User: How can a nanobody grip a surface made mostly of loops, where exposed hydrophobic side chains sit among small polar ones? The target is a blue (type 1) copper domain-containing protein from Nitrososphaerota.

Target sequence: MEEAPMEEAPMEEAPMEPETVEVSIPKGTSTPGCEANEKCFIPSTVTTSVGSTVIWTNDDSAAHTVTSGTAVNGPDGVFDSSILMSGKTFEHTFDEAGSYDYFCVVHPWMTGKVIVV

Starting nanobody: QVQLVESGGGLVQPGGSLRLSCAASGFTVSDYDMGWFRQDPGKEREFVAALLPILGYTAYADSVKGRFTISRDNAKNTLYLQMNNPKPEDTAVYYCARTEDVDYLGNPGEYNYWGQGTQVTVSS

The predicted pose of the binder on its target:
């Protein structure tokens, strides 16, 4: 009787080594609409490893924030770019595994997530 | 009637300090987004700093970060710009201004009310 080995399906996993990941705040996000397709931050969800750094660039002409938490519950104090002017960058290094929701305080429909494994 | 009156300009030496004041009337400074701009002759006004009282944020031009601090005194209805360690490049006429649009707080065209300006000269 031949045992059929159960092959593990390939899954996209976060890299085991720390990396740098870039996220864009694209043009036109100061007006509602980008949230319908999860395009207020691109990529909207980042999955990465402990020790990785995410760099947000404000590619819009309007000011934004990158503020951990949700619009409903408010900032949770894990990270906050403050006002991020057009063309500026903000970075945060994630030293602990977890799921980190974030949003723009000025434009609360703009949401994103970093999953650290 | 909205009025903004700057004061506190003058001559300062590099490495010194100077505090600019912007006395506001006709509105409460804690209710509106405000900024400081500066201008050399023949150039457009350049963003220096902004204070967003309702959101609780400040913003600074890269050229002044770590040296200048925007603040306010609600009791005096006054906005301040503390200028520490000024450089000759900071020589300009300084203006305070009020906007109703946080999206473009670095753009002088989005500010509807302006003071008359106060001259700051940093000796070279």
């Amino acid at each position: 009787m031949e045992e059929a080995p159960m092959e593990e399906a390939p899954m996209e996993e976060a890299p085991m080594e720390p990396e740098t990941v870039e996220v864009s705040i694209p043009k036109g996000t100061s007006t509602p609409g980008c949230e319908a397709n999860e395009k207020c931050f691109i990529p909207s969800t980042v999955t990465t490893s402990v020790g990785s750094t995410v760099i947000w660039t404000n590619d819009d002409s309007a000011a934004h924030t990158v503020t951990s938490g949700t619009a409903v519950n408010g900032p949770d104090g894990v990270f906050d770019s403050s006002i991020l002017m057009s063309g500026k960058t903000f970075e945060h290094t994630f030293d602990e595994a977890g799921s980190y929701d974030y949003f723009c305080v000025v434009h609360p429909w703009m949401t994103g997530k970093v999953i650290v494994v | 009637q909205v009025q903004l009156v700057e004061s506190g300009g003058g001559l300062v030496q590099p490495g010194g300090s100077l505090r600019l004041s912007c006395a506001a009337s006709g509105f409460t400074v804690s209710d509106y987004d405000m900024g400081w701009f500066r201008q050399d002759p023949g150039k457009e006004r350049e963003f220096v700093a902004a204070l967003l009282p309702i959101l609780g944020y400040t913003a600074y031009a890269d050229s002044v970060k770590g040296r200048f601090t925007i603040s306010r005194d609600n009791a005096k209805n006054t906005l301040y710009l503390q200028m520490n360690n000024p450089k000759p490049e900071d020589t300009a006429v300084y203006y305070c201004a009020r906007t109703e649009d946080v999206d473009y707080l670095g753009n002088p065209g989005e500010y509807n009310y302006w003071g008359q300006g106060t001259q700051v000269t940093v000796s070279s």

Model: It must cover the greasy patches while giving any polar group it buries a hydrogen-bond partner. All structures and changes in binding here come from computation, not measurement. Numbering runs sequentially along each chain, not by an antibody scheme, and edits always refer to the binder.

User: The first step is L52V+Y57V+D103H+Y104Q. In CDR2, L52 packs on target I83, while Y57 covers target T65, S82, I83 and V105 and hydrogen-bonds to T67 and D80. In CDR3, D103 bonds to target A63 and H107, and Y104 meets target S61 and A62.

Model: It underperforms badly in silico, with no reliable placement. Disturbing both loops at once probably removes too many anchors.

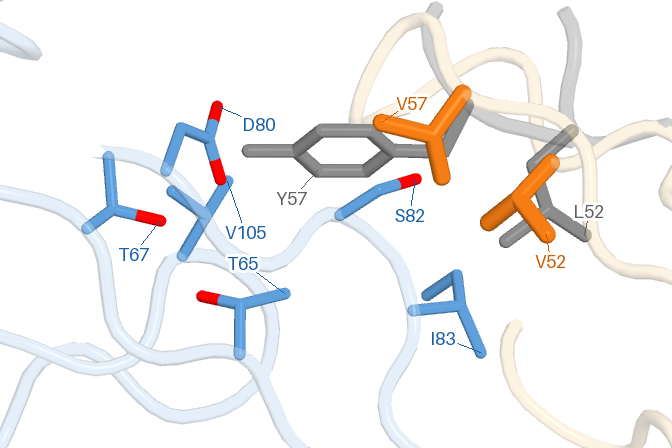
Y57V and L52V near target T65, D80 and I83, with old side chains gray, new ones orange and target residues blue. In every panel, a dashed line is a polar contact in that particular model; the text counts only contacts that most of the models share.

User: What about P53K+A59G in CDR2? P53 has no stable contact, and A59 rests on target I83.

Model: The pair outperforms the start in silico and becomes the current lead. G59 only grazes target I83, but binder T58 gains a backbone hydrogen bond to it, and binder L55 reaches target P75. Losing the methyl may let the backbones approach, though K53, which makes no lasting contact, could also reshape the loop.

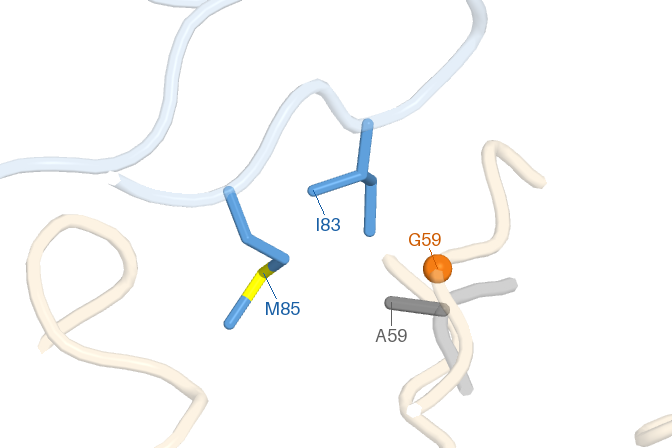
A59G beside target I83 and M85.

User: Next comes L55F+N107V. L55 lies against target P75 and V105; N107, in CDR3, holds no steady contact.

Model: This underperforms in silico. F55 meets the same partners and V107 finds none, so the contacts leave the decline unexplained.

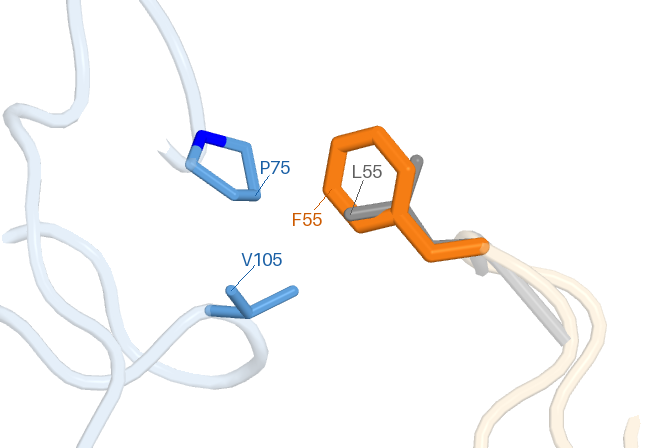
L55F with target P75 and V105.

User: And L55F+T58K+D103Y+N107V? T58 bonds through its backbone to target S82 and I83, and D103 still engages target A62, A63 and H107.

Model: Together they outperform the current lead in silico and replace it. The pose shifts: Y103 packs on target H107 and W109, its backbone bonding to H107, and F55 spreads over target A71, G74, P75 and F103. Binder Y60 takes over the backbone bonds from position 58. Since L55F+N107V alone loses ground, the gain needs T58K, D103Y or both, plausibly because tyrosine suits those target rings.

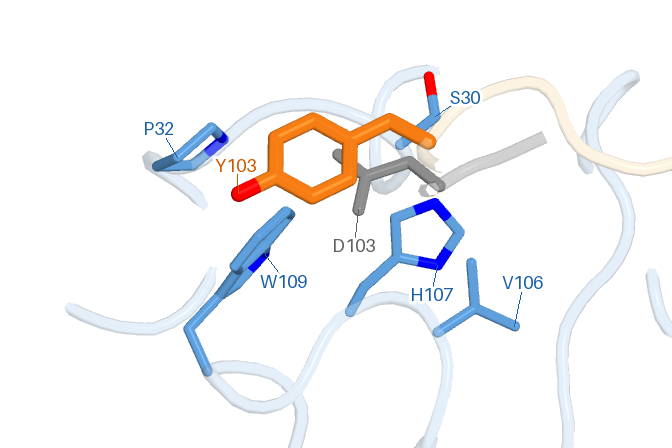
D103Y near target H107 and W109.

User: How does I54V+Y103L fare? I54 brushes target V105 and P108, and Y103 sits on target H107 and W109.

Model: In silico, it underperforms. L103 keeps the same partners, but V54 no longer reaches target P108 and binder F55 leaves target A71. Smaller side chains may fill the site less snugly.

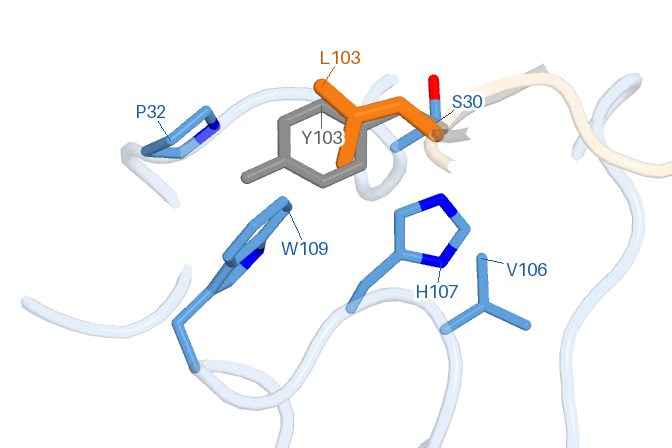
Y103L beside target H107 and W109.

User: Consider G59F+Y103F+L105V+G106W. Besides Y103's ring contacts, G59 skims target S82 and I83, L105 packs on target V106, and G106 grazes target M85.

Model: That set underperforms by a wide margin in silico. F59 and W106 both press on target I83, V105 makes no steady contact, and binder Y60 loses its bond to target S82. Two rings replacing glycines probably crowd the interface.

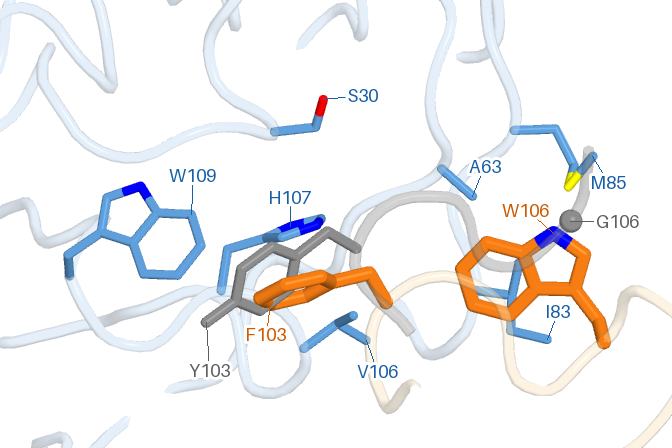
Y103F and G106W among target A63, I83, H107 and W109.

User: What of Y103K+Y104L? Y103 covers target H107 and W109, while Y104 lightly touches target S30 and T31.

Model: The variant underperforms in silico. K103 keeps the backbone bond but loses the packing, and L104 makes only glancing contact. A flexible, charged chain seems a poor substitute for a ring here.

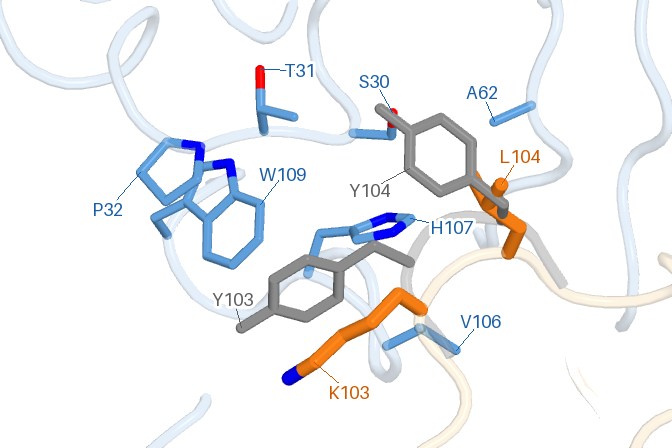
Y103K and Y104L near target S30, H107 and W109.

User: Take F55I+Y57Q+V102N+Y103W. F55 covers the patch around target P75, Y57 bonds to target D80, V102 brushes target V106, and Y103 lies on target W109.

Model: It underperforms severely in silico, and no dependable pose emerges. Three aromatic contacts change together, so none can be blamed alone.

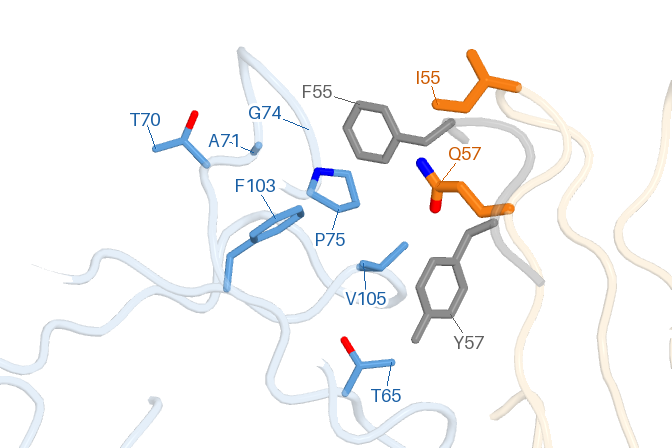
Y57Q and F55I near target T65, P75 and F103.

User: And L52P+G106Q? L52 just reaches target V105 and V106, and G106 skims target M85.

Model: Again the binder finds no convincing pose, and it greatly underperforms in silico. Proline may distort CDR2, or position 106 may need glycine's small size and flexibility.

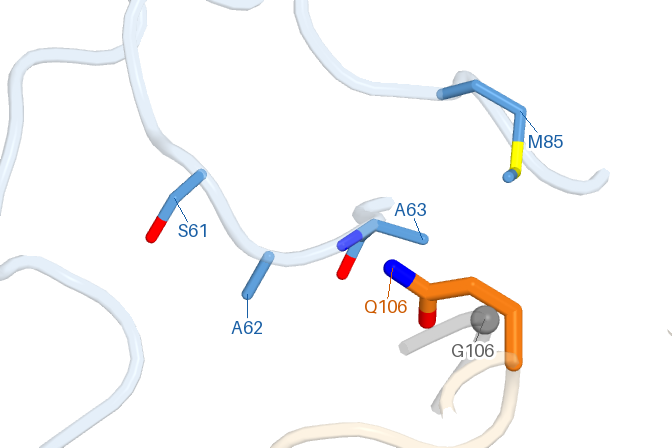
G106Q near target S61, A63 and M85.

User: What happens with L52F+G106L at those same lightly touching positions?

Model: The result falls far short, underperforming in silico. F52 packs on target I83 and V106, and L106 on target A63 and I83, but binder Y103 stops packing on target H107. The added bulk seems to displace CDR3.

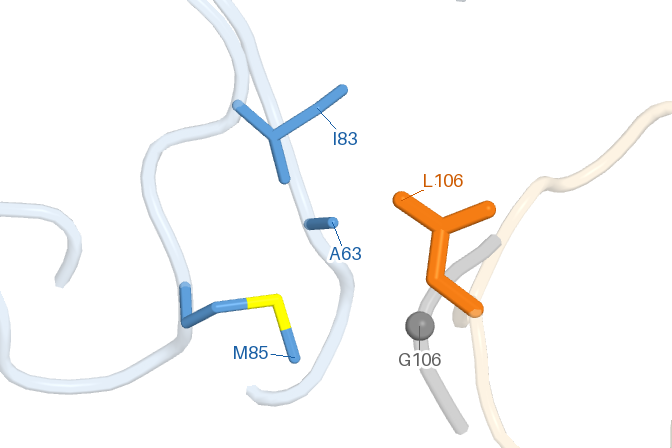
G106L with target A63, I83 and M85.

User: The next step is V29L+T99I, in CDR1 and CDR3. Neither residue steadily touches the target.

Model: It outperforms in silico, giving a new current lead. Both positions remain off the interface, yet binder I54, V102 and Y104 now pack on target P108, V106 and T31, respectively. Better packing within the nanobody may be positioning its loops.

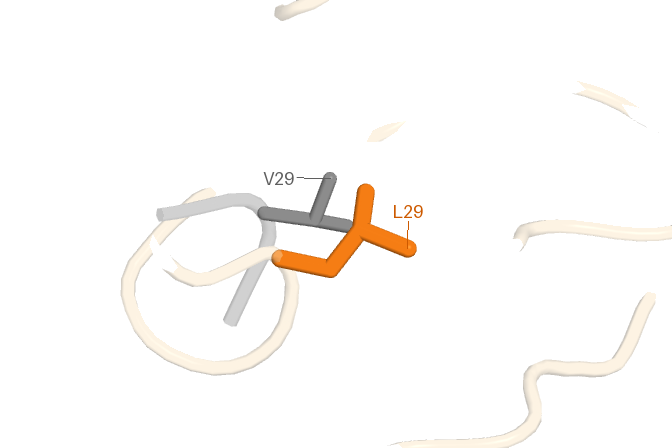
V29L, with no target residue close enough to draw.

User: What about I54V+G106R? I54 packs on target P108, and G106 grazes target S61 and M85.

Model: This pair underperforms in silico. V54 trades target P108 for V105, R106 gains no firm contact, and binder Y60 loses its backbone bond to target I83. Either shorter reach or extra bulk could be responsible.

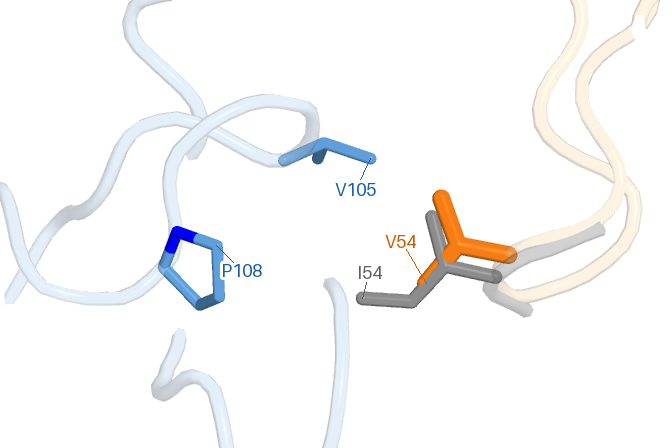
I54V between target V105 and P108.

User: And L52V+L105F? L52 brushes target V105 and V106; L105 packs on target A63 and I83, with a backbone bond to A63.

Model: In silico the change underperforms. F105 keeps those contacts and adds target V106, but binder I54, F55 and Y60 each lose one. The larger ring may nudge CDR2 away.

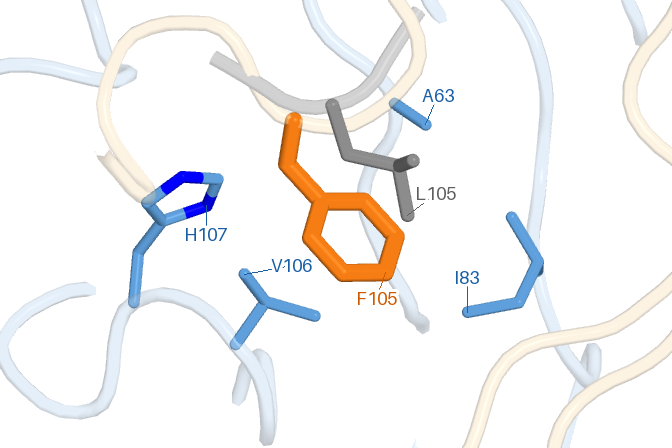
L105F among target A63, I83 and V106.

User: Now Y57F+V102W. Y57 packs on target T65, D80 and V105 and hydrogen-bonds to D80; V102 rests on target V106.

Model: It underperforms sharply in silico. F57 still packs but lacks the hydroxyl for target D80. W102 reaches target A63 and I83, while binder Y103 loses its bond to target H107. An unpartnered carboxylate and a rearranged CDR3 are both plausible costs.

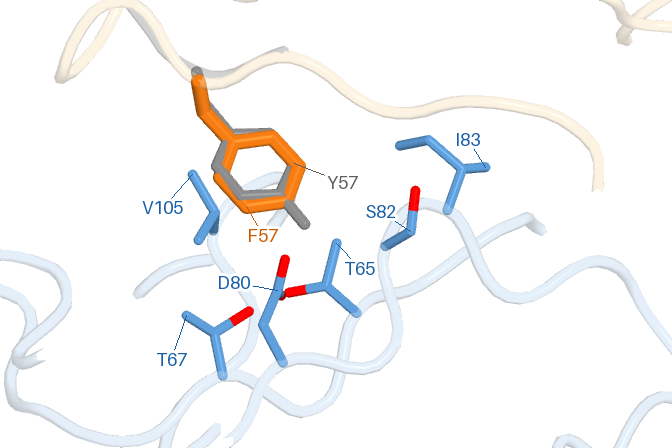
Y57F near target T65, D80 and V105.

User: How about K58L+Y104T? K58 skims target S82, and Y104 packs on target S30 and T31.

Model: It roughly ties in silico, so the current lead stays. L58 still skims target S82 and T104 loses steady contact, suggesting that neither original side chain is essential.

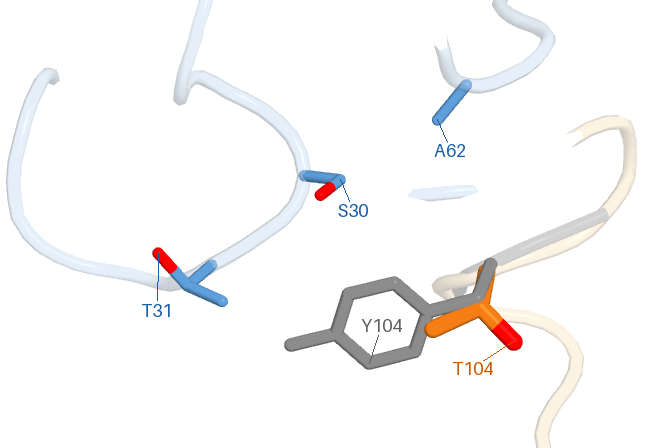
Y104T near target S30, T31 and A62.

User: And Y103N+Y104W? Y103 sits on target H107 and W109, and Y104 on target S30 and T31.

Model: The combination underperforms in silico. N103 bonds to target A63 and H107, and W104 packs on target S61 and A62, echoing the starting design. Giving up target W109 for that older arrangement probably costs more than it returns.

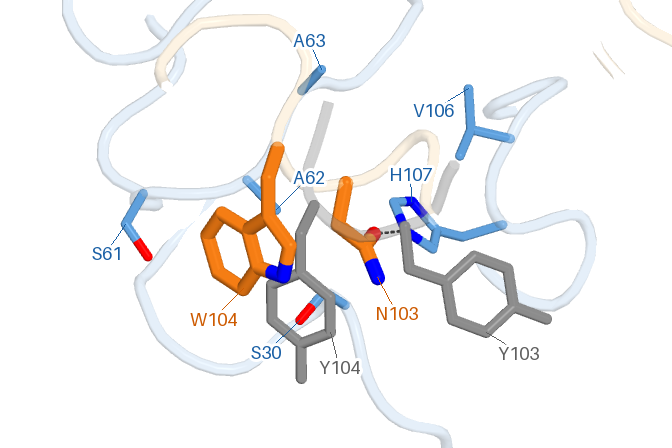
Y103N and Y104W among target S61, A62, A63 and H107.

User: Which design comes out best, and what does this target want?

Model: The best carries V29L+P53K+L55F+T58K+A59G+T99I+D103Y+N107V. It far outperforms the start in silico, with a confidently predicted interface.

Final nanobody: QVQLVESGGGLVQPGGSLRLSCAASGFTLSDYDMGWFRQDPGKEREFVAALLKIFGYKGYADSVKGRFTISRDNAKNTLYLQMNNPKPEDTAVYYCARIEDVYYLGVPGEYNYWGQGTQVTVSS

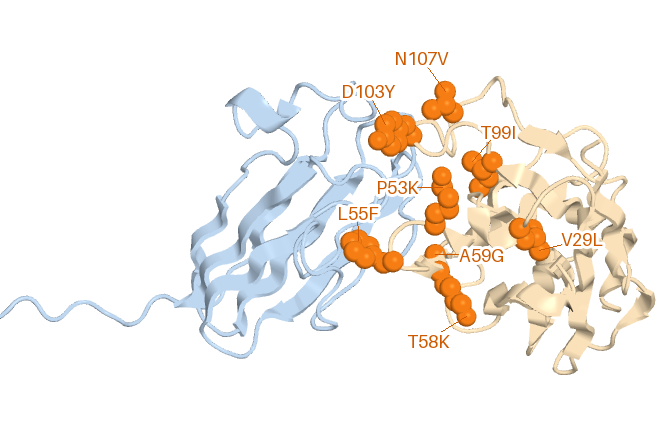
The whole final complex, target pale blue and binder pale orange, with side chains changed from the start as orange spheres.

Edits come in groups, so individual preferences are inferences. The predictions favor three aromatic anchors on the binder: F55 over target P75 and F103, Y57 with its hydroxyl toward target D80, and Y103 against target H107 and W109. Hydrophobic binder residues fill in around them, with F47 on target I83 and M85, I54 on target P108, V102 on target V106 and L105 on target I83. Backbone bonds join binder Y60 to target S82 and I83, and binder L105 to target A63.

Binder positions 58 and 104 look tolerant, and larger aliphatic residues at 29 and 99 appear to help indirectly. The predictions favor keeping glycine at 59 and 106 and leucine at 52, and they disfavor replacing the anchors or adding bulk around target I83, where new contacts tend to come at the expense of existing ones.